# Replacing interface residues in a nanobody against an ABC transporter subunit

The target is the ATP-binding subunit of a bacterial leucine/isoleucine/valine ABC transporter: MAHHPSDSGLRLKVEHIKKYFGTFPAVDDVSFEVRHGEVMAIIGPNGAGKTTVFNVLSGHMKPTSGHIYLDNVDIAGQKPHKVARLGIGRAFQTTNIFPSLTVLENVLSAVHTANRHTYRVWGLSERSVRKEAEHLLSLVNLTEHHGFPAGALSHGDQRALEIALALATSPKVLLLDEPTAGMSPYETQQTVELVRRIVAAQGLTVVLSEHDMEVVFGLADRITVMEAGRVLARGTPQEIRENPAVQRAYLGE

The starting binder is a 125-residue nanobody: QVQLQESGGGLVQPGGSLRLSCAASGLTVYDANVGWFRQAPGKEREFVAMIIRGTVFTDYADSVKGRFTISRDNGKNTVYLQMDSLKPEDTAVYYCAAEYVTVDSDDPDGFYDSWGQGTQVTVSS

Predicted starting complex, target first:
């Protein structure tokens, strides 16, 4: 693969994505870019197309047209398992935790699945799988909870576990569906700090959807505002806050 | 096109050391599982060592654990195998291999394996 910039290059480039259900344009010509290590938030009212964009990015829906470049490789239309292994992880879409298994057993299962080919063909040892699982737990501060049933974790710790599961494929981009939904202010702060730590430690690029403006302004480097399946505006948090069209359409003025 | 080029093989005495290099092109070594296999005459190819994609974690065959060290230099896009305390049993052709994910693979999960041509390591008896 050709060299690409370590600090300023594009990690993800979404070009002219459309997704129609029959004649209904759920996503109608959406374009945006995300740089290496950047946290970008997608915000907008209900029905704006945010979930459809995430489903298209993750391979859960095939776009009607358009391109999705991950490190310059077009992944549009690939199936979810292949998209995950190509480097797009996703957390918080659905609960994928096995509540009766321990925290460690949940992560071991994800690492085994992510490395099934390597385990079978290259002889990856159980010790190495366990080392990787323990590392993932340390990234999300769950090492001391490794033996707890996952269902007994607090909401904040369950979010941390879900992130650890999504990291099992060593993604280049992590998609987060409303990462702080239903959380106390304390749990929200903990989740924000967790995401910041993982971004800093892993060089990870993040795209999140969120309704809580505190999370967006405290975490996102850039914001894409969607309305009715289209991009209404893009910019820094301050630029979006001051945008008259966004103020009228999203912020209730 | 992915290409893997091994170098560093040769003849050494028992107890000696060698460092093998695997320079990659068409592939970023950090984004792949990269490792070493070896094949002695009349034997099946066997796993030696690997470094796991997107991590610093390594794995080794029991027969080389403690004697061999795999490492990755992302700046040079190269993986190394430091082989210490070499034994006659280590005599083999050593192959660099990379396992990565590509849109072009026929595998449903996108996996593809690329192999180097090999480099001979001979430990005199």
């Amino acid at each position: 693969m050709a060299h690409h910039p370590s600090d300023s290059g594009l990690r993800l480039k979404v070009e002219h994505i459309k997704k129609y259900f029959g004649t209904f344009p759920a996503v109608d010509d959406v374009s945006f870019e995300v740089r290496h290590g950047e946290v970008m938030a997608i915000i907008g009212p209900n029905g704006a197309g945010k979930t459809t964009v995430f489903n298209v990015l993750s391979g859960h829906m095939k776009p009607t047209s358009g391109h999705i470049y991950l490190d310059n490789v077009d992944i549009a239309g690939q199936k979810p398992h292949k998209v995950a292994r190509l480097g797009i992880g996703r957390a918080f879409q659905t609960t994928n935790i096995f509540p009766s298994l321990t925290v460690l057993e949940n992560v071991l299962s994800a690492v085994h699945t992510a490395n099934r080919h390597t385990y079978r063909v290259w002889g990856l040892s159980e010790r190495s799988v366990r080392k990787e699982a323990e590392h993932l737990l340390s990234l999300v501060n769950l090492t001391e909870h490794h033996g707890f049933p996952a269902g007994a974790l607090s909401h904040g710790d369950q979010r941390a576990l879900e992130i650890a599961l999504a990291l099992a494929t060593s993604p280049k981009v992590l998609l987060l569906d409303e990462p702080t939904a239903g959380m106390s202010p304390y749990e929200t702060q903990q989740t924000v700090e967790l995401v910041r730590r993982i971004v800093a430690a892993q060089g990870l690029t993040v795209v999140l959807s969120e309704h809580d403006m505190e999370v967006v302004f405290g975490l996102a480097d850039r914001i894409t505002v969607m309305e009715a399946g289209r991009v209404l505006a893009r910019g820094t948090p301050q630029e979006i806050r001051e945008n008259p069209a966004v103020q009228r359409a999203y912020l209730g003025e | 096109q992915v290409q893997l080029q091994e170098s560093g093989g040769g003849l050494v005495q028992p107890g000696g050391s060698l460092r093998l290099s695997c320079a990659a092109s068409g592939l970023t070594v950090y984004d792949a599982n990269v490792g070493w296999f070896r094949q002695a005459p009349g034997k099946e190819r066997e796993f030696v060592a690997m470094i796991i994609r997107g991590t610093v974690f390594t794995d080794y065959a029991d027969s080389v654990k403690g004697r061999f060290t795999i490492s990755r230099d992302n700046g040079k896009n190269t993986v190394y195998l430091q082989m210490d305390s070499l034994k006659p049993e280590d005599t083999a052709v050593y192959y660099c291999a990379a396992e990565y994910v590509t849109v072009d693979s026929d595998d449903p999960d996108g996996f593809y394996d690329s192999w180097g041509q090999g480099t001979q390591v001979t430990v005199s008896s």

Residues are numbered sequentially along each chain, without an antibody numbering scheme. All structures and binding changes here are computed rather than measured.

The site is largely helical. The target's H117, T118 and W122 lie in its middle, with K82, R85 and L86 to one side and S128, K131, E132 and H135 to the other. Loops contribute V73, L124 and S170 to K172. Each candidate makes two replacements in the running best, initially the starting binder.

## D107Q and F111Y

In the binder's CDR3, D107 has no lasting contact, while F111 rests against the target's R85 and H117. Relative to the running best, the pair is predicted to weaken the association and is dropped. The candidate cannot be placed reliably, so contacts cannot show whether the lost charge or the added hydroxyl is responsible.

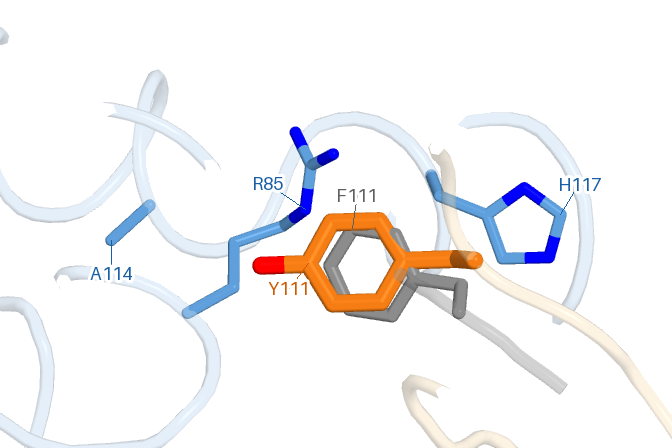
F111Y near the target's R85 and H117, with the old side chain gray, the new one orange and target residues blue. Here and below, any dashes link polar atoms that lie close in one sampled model; the text counts only contacts that most of the models share.

## E99N and F111W

E99, also in CDR3, hydrogen-bonds to the target's H117 and T118 and lies against W122; F111 meets R85 and H117. These replacements roughly spare predicted affinity, and the running best stands. N99 keeps the hydrogen bonds and W111 the ring's contacts, suggesting that both can fill the old roles. The binder's R53 loses its bond to the target's T169.

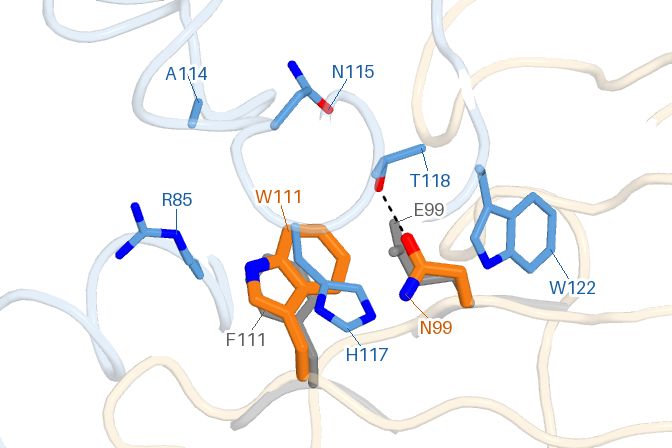
E99N and F111W with the target's R85, H117, T118 and W122.

## V101P and T102D

CDR3's V101 sits against the target's R85 and L86, and T102 grazes K82 and L86. Under this variant, interaction is expected to be disfavoured, so it is discarded. Its placement is uncertain. Proline may constrain the loop, but the two effects cannot be separated.

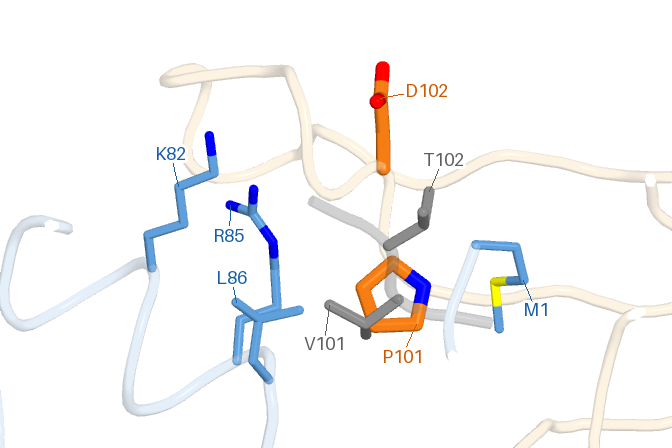
V101P and T102D near the target's K82, R85 and L86.

## E99W and T102D

E99 bonds to the target's H117 and T118, whereas T102 is marginal. This form is predicted to grip much less tightly and is rejected. No dependable complex emerges; tryptophan may be too bulky for this polar position.

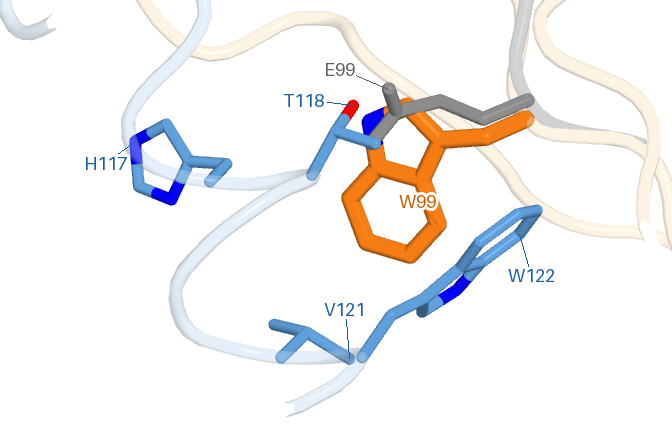
E99W among the target's H117, T118, V121 and W122.

## G26R and R53S

G26 in CDR1 makes no persistent contact. R53 in CDR2 hydrogen-bonds to the target's backbone at R85 and T169. With both replacements introduced, computed affinity falls sharply, and neither is kept. The binding geometry is unresolved, but serine is probably too short to reach arginine's partners.

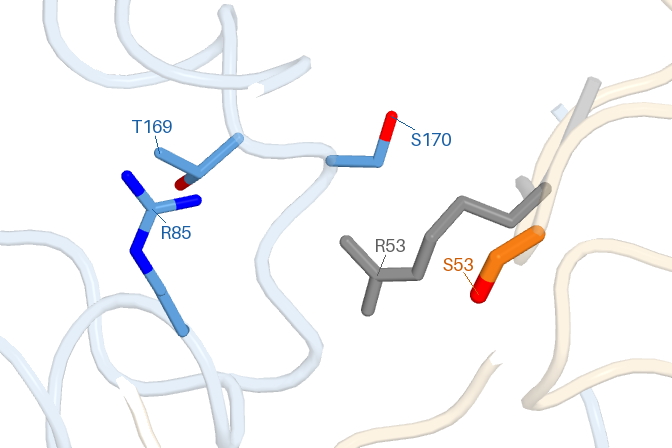
R53S with the target's R85, T169 and S170.

## G35I and V101K

CDR1's G35 brushes the target's W122, and V101 contacts R85 and L86. Taken together, the replacements appear in the model to disfavour binding strongly and are dropped. Without a credible complex, the reasons are conjectural: isoleucine could crowd W122, and lysine could repel R85.

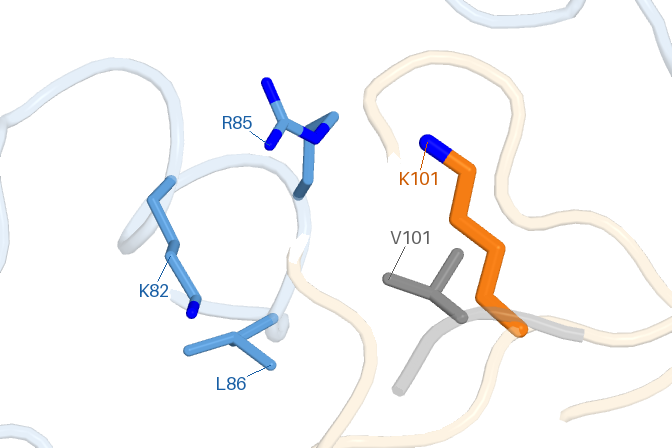
V101K near the target's K82, R85 and L86.

## R53D and A97V

R53 bonds to the target's backbone, and A97 at the base of CDR3 touches W122. Relative to the running best, the pair greatly weakens the predicted association and is discarded. No trustworthy arrangement results. Aspartate cannot donate arginine's hydrogen bonds, and valine may fit poorly beside W122.

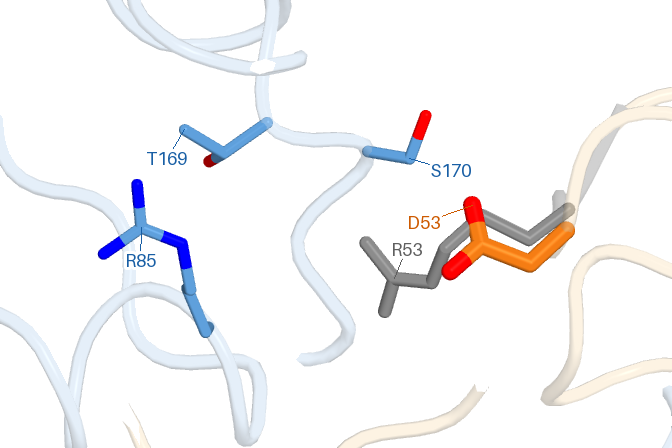
R53D with the target's R85, T169 and S170.

## G54N and F111W

G54 in CDR2 just reaches the target's S170, while F111 lies against R85 and H117. These replacements greatly boost predicted affinity, and the candidate becomes the running best.

N54 hydrogen-bonds to the S170 backbone and meets P171 and K172; W111 retains the old partners. The binder shifts, bringing its N33 against the target's W122 and its F47 and M50 against L124, while M50 leaves T118 and D59 leaves L124. The new amide is a plausible cause, since W111 brought no gain alongside N99, but neither replacement is tested alone.

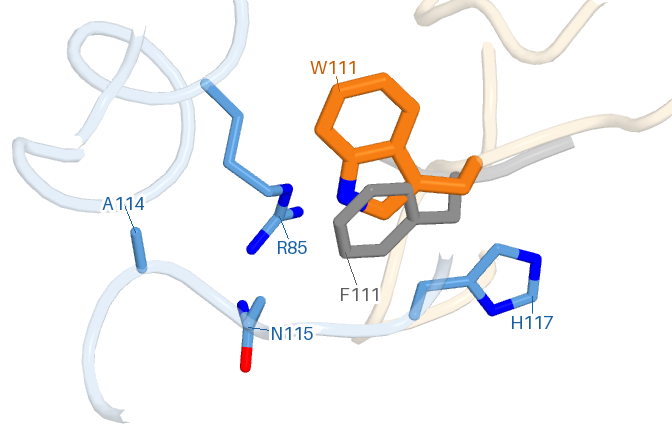
F111W beside the target's R85 and H117.

## F57L and S105G

CDR2's F57 spans the target's K131, E132 and H135, and the backbone of CDR3's S105 bonds to K82. Under this variant, interaction is predicted to be strongly disfavoured, so the running best stands. L57 reaches only H135, and G105 loses the bond. A smaller side chain and a looser loop may outweigh new CDR1 contacts near the target's N-terminus.

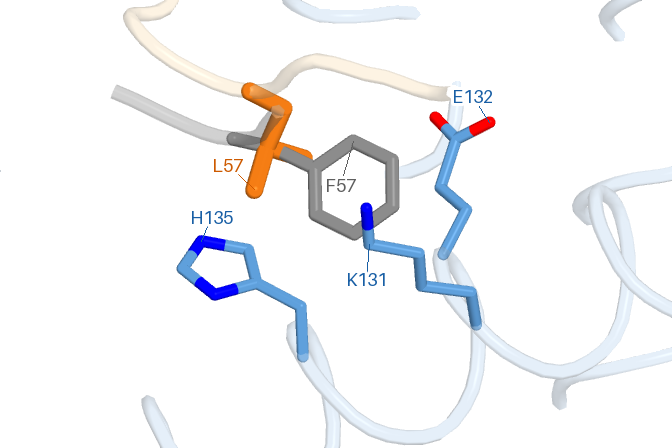
F57L facing the target's K131, E132 and H135.

## V56T and D107E

CDR2's V56 skims the target's A201 and Q202, and D107 now skims R85. This form is expected to grip more tightly and becomes the running best. T56 remains marginal, and E107 has no stable partner. The benefit may be indirect: the binder's D113 gains contact with the target's H117 and a hydrogen bond to W122, although T102 loses a backbone bond to K82.

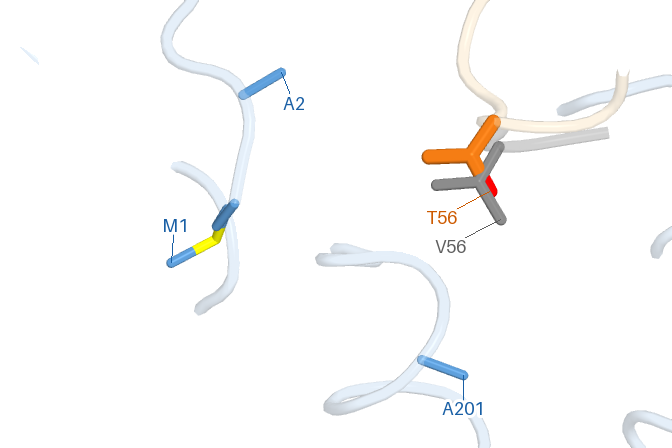
V56T near the target's M1, A2 and A201.

## E99N and T102D

E99 bonds to the target's H117 and T118, while T102 only grazes K82 and L86. With these replacements introduced, predicted affinity rises, and both are carried forward. N99 preserves bonds to both residues, and D102 makes no lasting contact. The binder's V103 gains the target's L86 but loses Q78.

The contacts do not clearly explain the gain. Both replacements appeared earlier without improvement, so their partners and background probably matter.

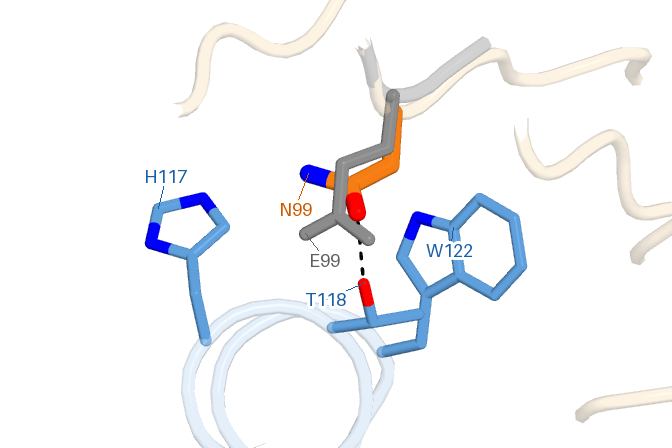
E99N with the target's H117, T118 and W122.

## L27G and D59S

CDR1's L27 lightly touches the target's A2. D59 in CDR2 hydrogen-bonds to S128 and now forms a salt bridge with K131. Taken together, the replacements appear to disfavour modelled binding and are dropped. G27 loses its slight contact, S59 hardly reaches either partner, and the binder's N33 leaves W122. The missing salt bridge is a likely contributor.

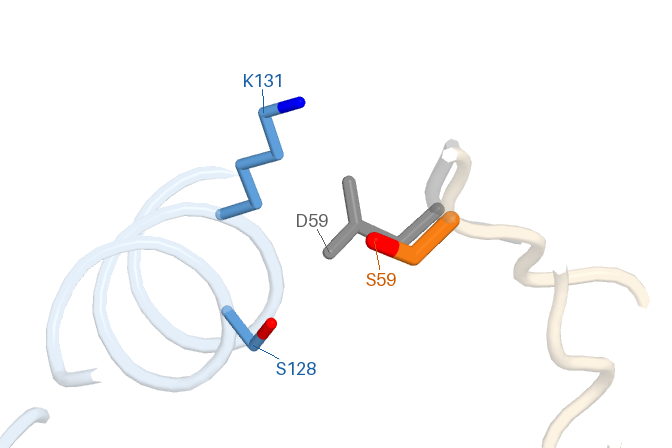
D59S beside the target's S128 and K131.

## D59R and N99Y

D59 pairs with the target's K131, and N99 bonds to H117 and T118. Relative to the running best, this candidate is predicted to associate far more weakly and is rejected. Its position on the target is uncertain. Arginine could repel K131, and tyrosine may not reproduce the amide's bonds.

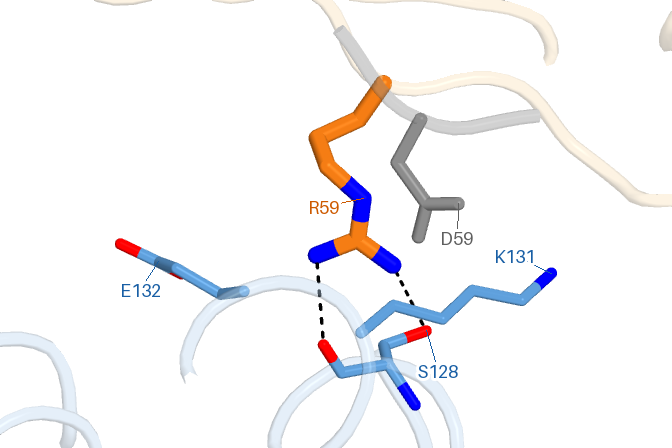
D59R near the target's S128, K131 and E132.

## R53N and N99Y

R53 bonds to the target's backbone at R85 and T169, and N99 to H117 and T118. These replacements severely compromise predicted affinity and are discarded. N53 merely brushes S170. Y99 lies against H117, T118 and W122 without hydrogen bonds, and the binder's D113 loses its bond to H117. Nonpolar contact apparently cannot compensate for these polar losses.

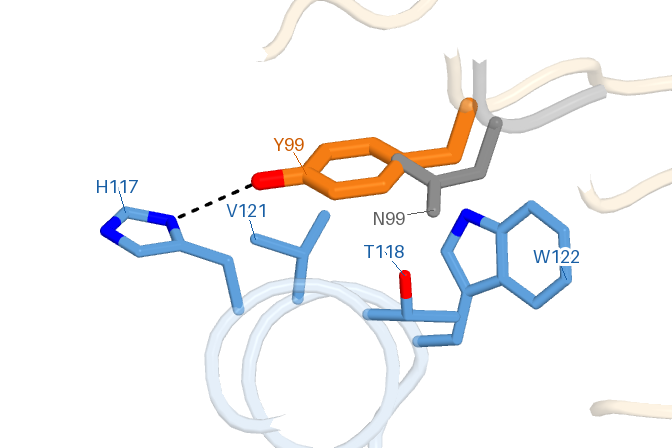
N99Y among the target's H117, T118, V121 and W122.

## A98P and G110S

In CDR3, A98 grazes the target's W122 and G110 grazes R85. Under this variant, interaction is expected to be strongly disfavoured, and the running best stands. Both contacts remain slight, but the binder's A97 leaves W122. Adding proline and removing glycine may distort the loop, since direct contacts explain little.

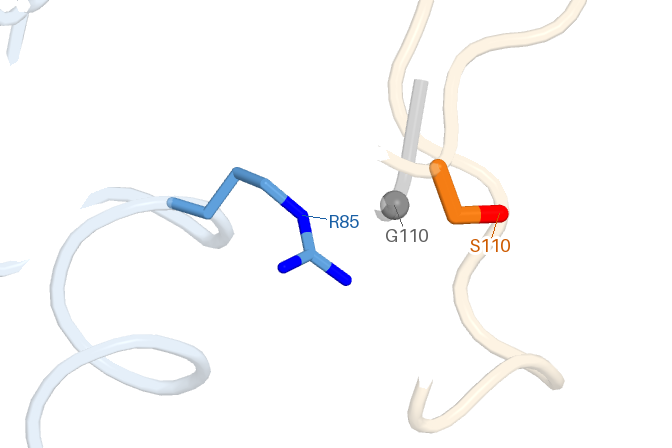
G110S beside the target's R85.

## F57L and V103F

F57 covers the target's K131, E132 and H135. CDR3's V103 contacts V73 and L86, and its backbone bonds to K82. This form is predicted to grip much less tightly and is dropped. F103 adds D74 and Q78 to valine's partners, while L57 loses K131. Both F57L candidates fare badly, which suggests, without proving, that the ring at 57 matters.

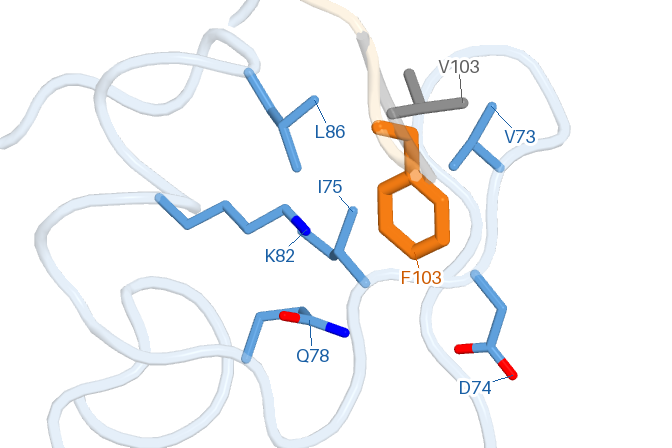
V103F near the target's V73, D74, Q78, K82 and L86.

## The final design

The overall best carries G54N, V56T, E99N, T102D, D107E and F111W: QVQLQESGGGLVQPGGSLRLSCAASGLTVYDANVGWFRQAPGKEREFVAMIIRNTTFTDYADSVKGRFTISRDNGKNTVYLQMDSLKPEDTAVYYCAANYVDVDSDEPDGWYDSWGQGTQVTVSS

Its interface is confidently modelled, and its predicted binding is far better than that of the starting binder.

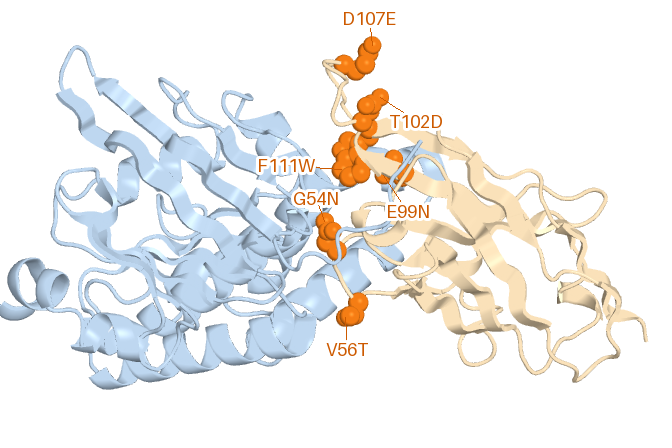
The final complex, with the target pale blue, the binder pale orange and side chains that differ from the start as orange spheres.

## What this target wants

The predictions favour a nonpolar core bordered by well-placed polar groups, although paired replacements leave individual contributions uncertain. The binder's F37, F47, M50 and A97 enclose the target's W122 and L124. Beside them, position 99 suits a modest polar side chain, asparagine or glutamate, that bonds to H117 and T118. Tryptophan at 111 covers R85 and H117, and valines at 101 and 103 meet R85, L86 and V73.

In CDR2, the favoured residues are a long hydrogen-bond donor at 53, an amide at 54 for the target's S170 backbone, an aromatic ring at 57 and an acid at 59 for K131.

The predictions argue against shortening R53 or F57, placing large rings at 99, putting positive charge at 59 or 101, and introducing proline at 98 or 101.